The target is a Knr4/Smi1-like domain-containing protein from Chitinophaga.

Target sequence: MNTIQELVKHLEGKGCELFPCSKVDIIEAEKYFNIELPLIYKEFLLVMGNGAGAFMRGSSVFLNELYDLKDGAIEIMHDNNLGLLPDNAFVFWLHQGYQMAYFLIDGPSSLPVYYFGEGAGINEVKLIFERFIDFLDAQLRMSGLSVKPSRSK

Starting minibinder: MKRYIRYLISLLDEYNEIITEGSENKRKFDRITRHERKYVRENPDKLENLEEYLEEIAKKEGLPEEDLEIYLKVLRIAKKKAEELEKQ

Predicted structure:
Amino acid sequence: MNTIQELVKHLEGKGCELFPCSKVDIIEAEKYFNIELPLIYKEFLLVMGNGAGAFMRGSSVFLNELYDLKDGAIEIMHDNNLGLLPDNAFVFWLHQGYQMAYFLIDGPSSLPVYYFGEGAGINEVKLIFERFIDFLDAQLRMSGLSVKPSRSK
Amino acid sequence: MKRYIRYLISLLDEYNEIITEGSENKRKFDRITRHERKYVRENPDKLENLEEYLEEIAKKEGLPEEDLEIYLKVLRIAKKKAEELEKQ
């Protein structure tokens, strides 16, 4: 998996209904956070930023949820003695209050993903994926939507 | 961790996903779920006290009583299902 378009094609093939954000919604989010969002992340929002059916169900990852995620991540960091989030961290994903992920606004364009989860067997925030698209690909497996090869003869 | 506890945590993650989807109280549910998950992992021998503990957390978080009633009903269903799975 290398592109958002490949992910969209796969999800639609699995029957997921995708709900895009508008460019205006993204501009409003950028104004609120006082940042310029990375291109691949804006592509994600433009195709499914308002929902994706079974994909990432149970997570807070969609546009209307983004405004509260940093507070959730700060609670996790504090309660687990992990120090402070980096100043340029953008928390984009929270799962049921015990897991969080962020990327760095000034980071590489591939958008590496940092993660912490209570009960994950780790004691510190980890760089878990080198690319944002790798995080989304892993979420396919977590959502039960991964590729299953079919045999043709 | 005992098989029962692994089953229970997995079922709670799944069931809580279903009852909290689209709720205006999702953040409050998530904080309760975080405390529930932590309690189950750390106090597997004191699960009879879990509902009273969650009632206290829900009151502090301001979760409506009807939402809490649904949450606790799902917990009881998950416990029963985890018992069934452990016997297989």

Every structure and outcome here is a model's prediction of the interface, and none was measured in a lab.

## Candidate 1: K26E/L47V

The binder's K26 hydrogen-bonded to the backbone of target G58, while L47 had no steady contact. The pair came out far behind in the prediction, with no reliable binding pose. Glutamate cannot donate that hydrogen bond and may have been repelled by the target's nearby E65, though L47V could also have hurt.

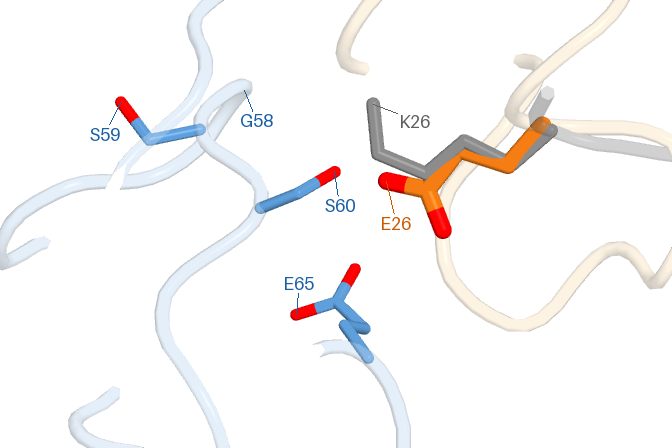
K26E overlaid on the parent pose near target G58, S59, S60 and E65, with the old side chain gray, the new one orange and target residues blue. Throughout, dashed lines are the polar contacts of just the one model drawn; only those that persist from model to model count as bonds in the text.

## Candidate 2: Y7N/R41I

In the binder, Y7 made no lasting contact and R41 only grazed target G119. The prediction stayed about level with the parent sequence. Neither new residue engaged the target, so there was probably little to gain or lose.

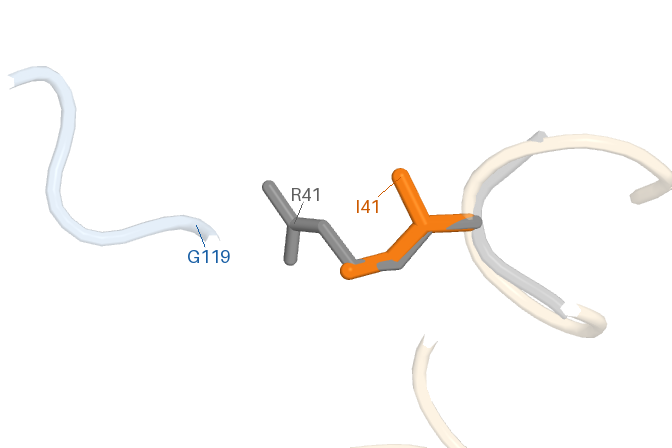
R41I near target G119.

## Candidate 3: E17Q/R27K

The binder's E17 rested against target R57 and G58, and R27 against target D68. This candidate roughly tied with the parent sequence and was not kept. Q17 held only R57, K27 added a salt bridge to D68, and hydrogen bonds came and went elsewhere, perhaps cancelling out.

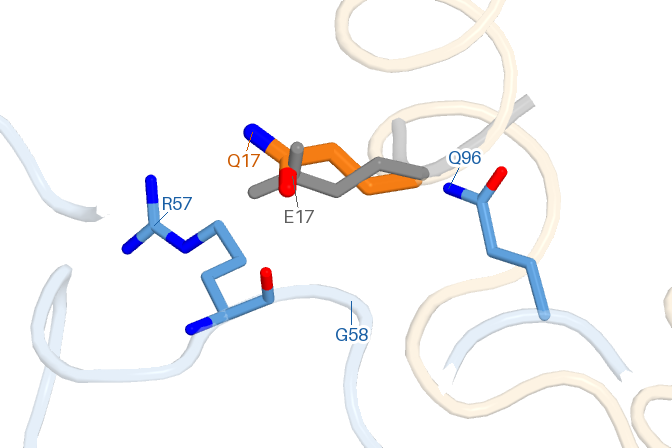
E17Q near target R57, G58 and Q96.

## Candidate 4: K26N/T33H

Both changes fell in the binder's second helix, where K26 bonded to target G58 and T33 lay against target Q96. The candidate came out ahead in the prediction and became the parent sequence.

N26 nestled against the target's G58 and S59, hydrogen-bonding to the S59 backbone and to E65. H33 added a hydrogen bond to Q96, and binder E17 moved over to target H95. Both new side chains can donate and accept hydrogen bonds, which probably suited these polar loops, but their effects could not be separated.

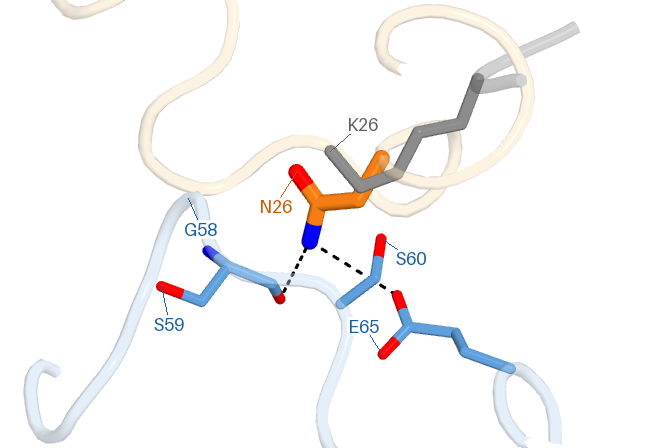
K26N near target G58, S59, S60 and E65.

## Candidate 5: D30Y/H33Y

Binder D30 touched target L94 and hydrogen-bonded to S60 and the Q96 backbone, while binder H33 also bonded to Q96. The two tyrosines landed far behind. The pose shifted, with Y30 bonding to the target's G58 backbone and Y33 lying against Q96 and Y98, but the old hydrogen bonds were gone. Two large rings may have crowded the Q96 loop.

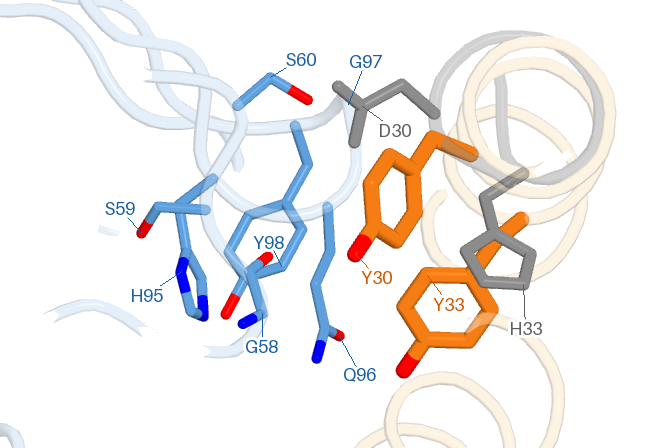
D30Y/H33Y near target G58, S60, Q96 and Y98.

## Candidate 6: D13A/N26K

The binder's D13 leaned on target Y98, and N26 bonded to target S59 and E65. The prediction put this pair behind the parent sequence. K26 kept the S59 bond and formed a salt bridge with E65, but A13 hardly reached the target, and binder E17 and T20 lost their hydrogen bonds. A looser hold by the first helix may explain the drop.

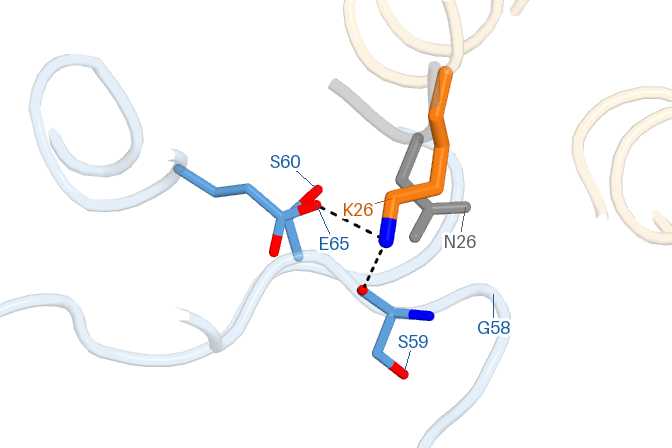
N26K near target G58, S59, S60 and E65.

## Candidate 7: R27K/D30E

Binder R27 touched target S60 and L69 and formed a salt bridge with D68, while binder D30 bonded to S60 and Q96. The candidate fell far behind, and the model could not place it with confidence. Since R27K had been tolerated in candidate 3, on a different parent sequence, suspicion fell on D30E. Even with the charge preserved, one extra carbon may have been too much.

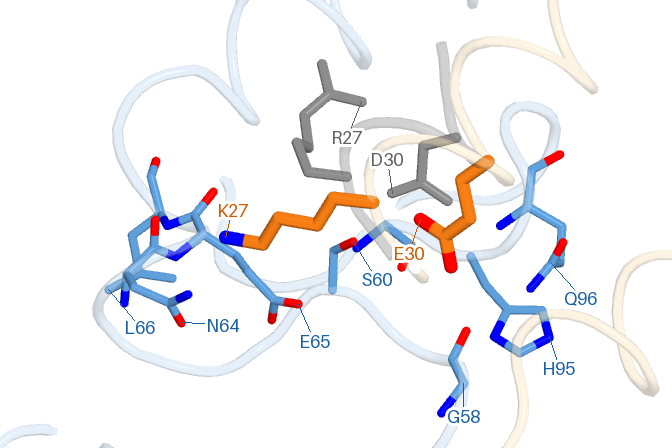
R27K/D30E overlaid on the parent pose near target S60, E65, L94 and Q96.

## Candidate 8: N25Y/R41I

N25, in a binder loop, had no steady partner, whereas binder R41 now formed a salt bridge with target E118. This pair came out ahead and took over as the parent sequence.

In a shifted pose, Y25 lay across the target's S60, E65 and D68, and binder R27 gained a salt bridge to target E75. I41 merely brushed G119. The tyrosine's broad ring was the likelier source of the gain, since R41I had brought no benefit in candidate 2, though that was on another background.

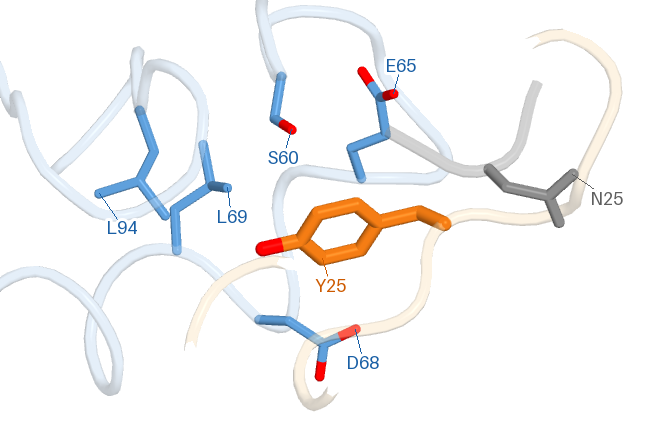
N25Y near target S60, E65, D68, L69 and L94.

## Candidate 9: N16L/R27Q

The binder's N16 skimmed target Q96, and R27 touched target D68 and D71 while pairing with E75. The result was far behind the parent sequence, with no dependable pose. Glutamine removed a positive charge facing three acidic residues, a plausible cost, although leucine beside the polar Q96 may have contributed.

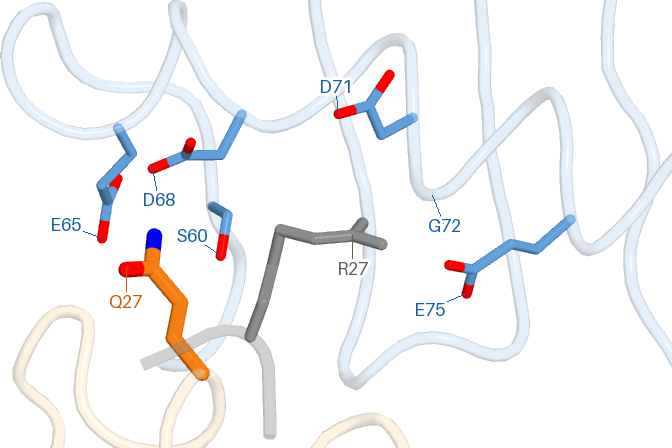
R27Q overlaid on the parent pose near target D68, D71 and E75.

## Candidate 10: D30M/R34L

Binder D30 sat against target Q96 and G97. Binder R34 touched target I76, G97 and Y98 and made salt bridges to both D79 and E118. The prediction dropped far behind and yielded no convincing complex. Two hydrophobic side chains now faced a largely polar site, and leucine could supply neither salt bridge.

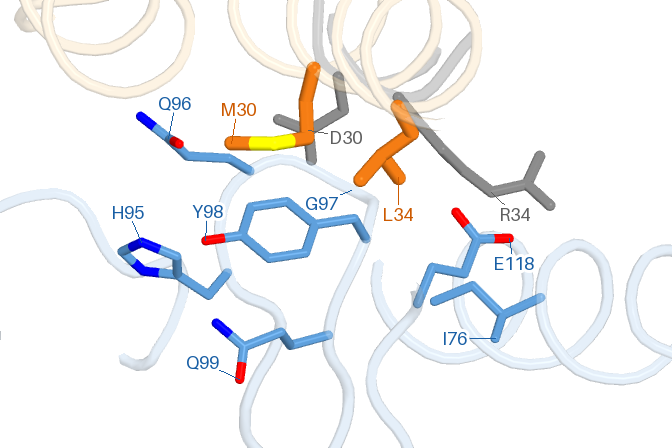
D30M/R34L overlaid on the parent pose near target I76, Q96, G97, Y98 and E118.

## Candidate 11: R34K/K38P

Alongside R34's two salt bridges, the binder's K38 paired with target E118 and hydrogen-bonded to N80. This candidate also came out far behind, its pose unresolved. Lysine may not span two acids as arginine's broad tip can, but proline could have disrupted the helix, so this was no clean test of lysine.

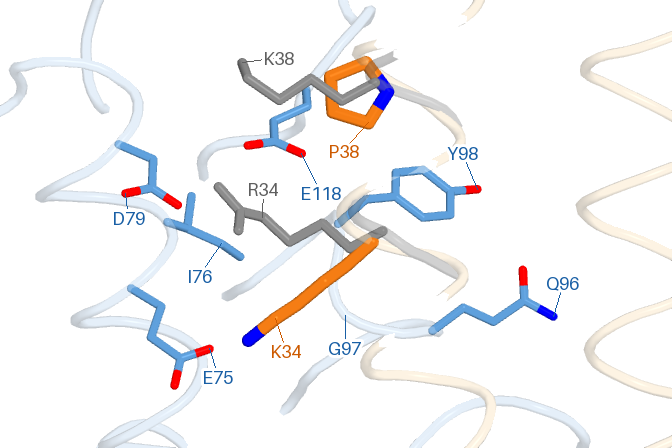
R34K/K38P overlaid on the parent pose near target I76, D79, Y98 and E118.

## Candidate 12: Y25E/H33M

Binder Y25 covered target S60, E65 and D68, and binder H33 bonded to Q96 while touching Y98. The pair trailed far behind, without a trustworthy pose. Glutamate put negative charge beside two target acids, and methionine gave up histidine's hydrogen bond. Either could have been responsible.

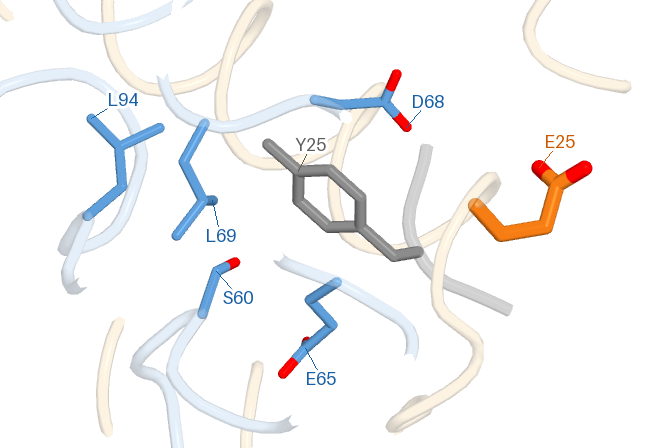
Y25E near target S60, E65, D68, L69 and L94.

## Candidate 13: R34F/V74A

The binder's R34 bridged target D79 and E118, while V74, in its fourth helix, had no regular contact. The prediction placed the candidate far behind and found no clear way to dock it. Phenylalanine offered bulk without charge, probably leaving both acids unsatisfied, though V74A may also have affected the fold.

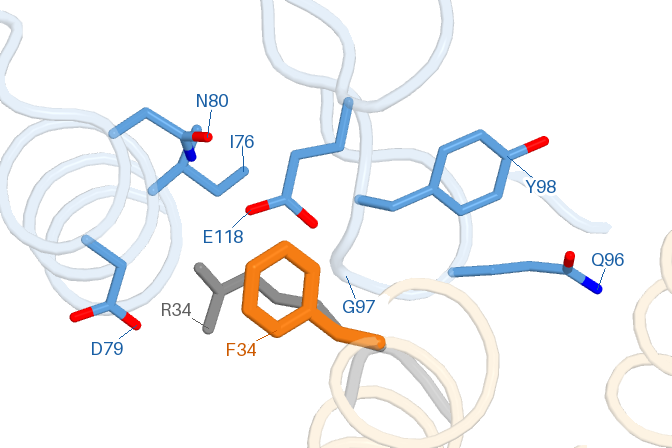
R34F overlaid on the parent pose near target I76, D79, Y98 and E118.

## Candidate 14: H33Y/K46D

Binder H33 touched target Q96 and Y98 and hydrogen-bonded to the former, while K46 sat in a binder loop with no steady contact. This one came out far behind. Y33 touched the same residues without the hydrogen bond, and binder D13 and K38 lost contacts with target Y98 and N80. As in candidate 5, tyrosine seemed a poor substitute for histidine, although K46D also made the binder more negative against an acidic site.

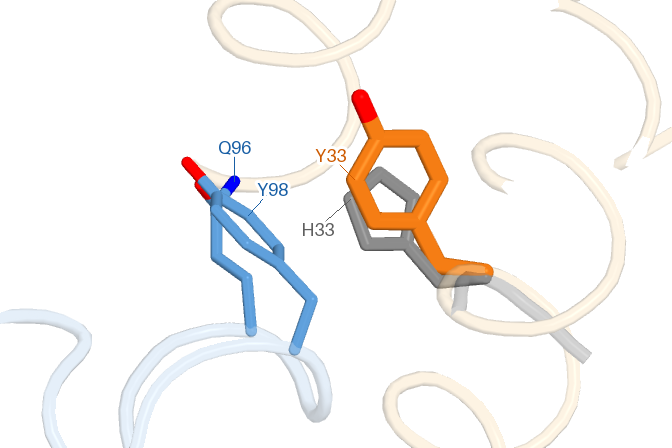
H33Y near target Q96 and Y98.

## Candidate 15: N26K/I77K

In the current pose, neither N26 nor I77 of the binder held a steady target contact. The two lysines came out ahead in the prediction and were carried forward.

K26 regained its original bond to the target's G58 backbone, and binder E17 settled against R57, while Y25 let go of S60 and E65. K77 stayed off the interface, though added positive charge may have suited the acidic site. N26K had also appeared in the losing candidate 6, so its value probably depended on the pose and the accompanying change.

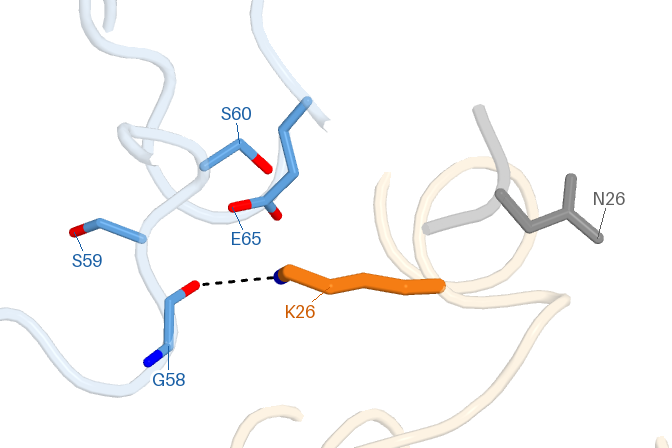
N26K near target G58, S59, S60 and E65.

## Candidate 16: N16E/R34Q

The binder's N16 lay against target Q96, and R34 still paired with target D79 and E118. The candidate came out far behind, with no credible pose. Glutamine is polar but neutral, so the missing salt bridges were a likely cause, with N16E a possible contributor.

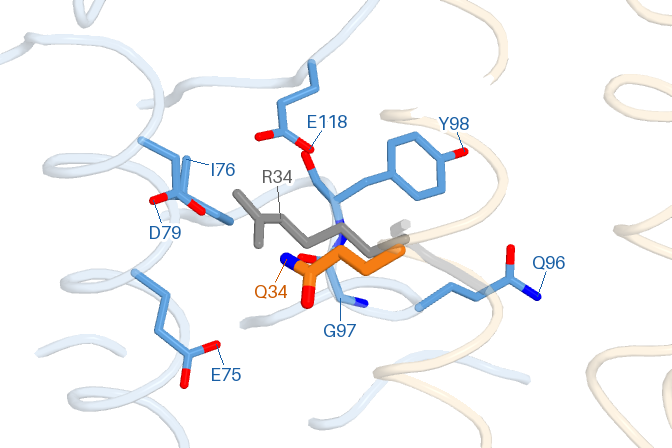
R34Q overlaid on the parent pose near target I76, D79, Y98 and E118.

## What the predictions favor

Candidate 15 was the best overall, far ahead of the start and with a confidently predicted interface. It carried N25Y/T33H/R41I/I77K, with position 26 back to lysine.

Final sequence: MKRYIRYLISLLDEYNEIITEGSEYKRKFDRIHRHERKYVIENPDKLENLEEYLEEIAKKEGLPEEDLEIYLKVLRKAKKKAEELEKQ

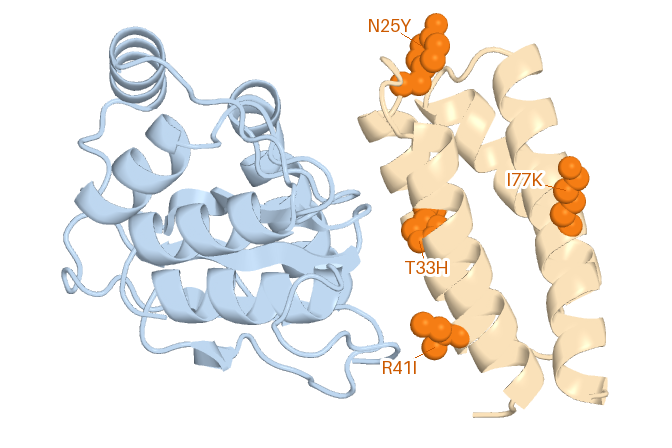
The final complex, with the target pale blue, the binder pale orange and side chains that differ from the start as orange spheres.

The predictions favor a binder whose second helix carries most of the interface. The strongest case is for arginine at 34, bridging target D79 and E118 while touching I76, G97 and Y98. All four replacements came out far behind, though each had a companion change. Binder R31 and R37 flank it, reaching target E75 and Y98 respectively.

Beside the target's Q96, the preferred binder residues are a short aspartate at 30 and a hydrogen-bonding histidine at 33. Position 26 suits a hydrogen-bond donor, lysine or asparagine depending on the pose, for the G58–S59 backbone. In the first helix, D13 and N16 meet target Q96, and E17 meets R57 and G58. Tyrosine at 25 and a positive charge at 27 also look worth keeping, although neither was among the final model's main contacts.

The predictions argue against acids at binder positions 25 and 26, larger side chains at 30, tyrosine or methionine at 33, proline within the second helix and, above all, giving up the arginine at 34.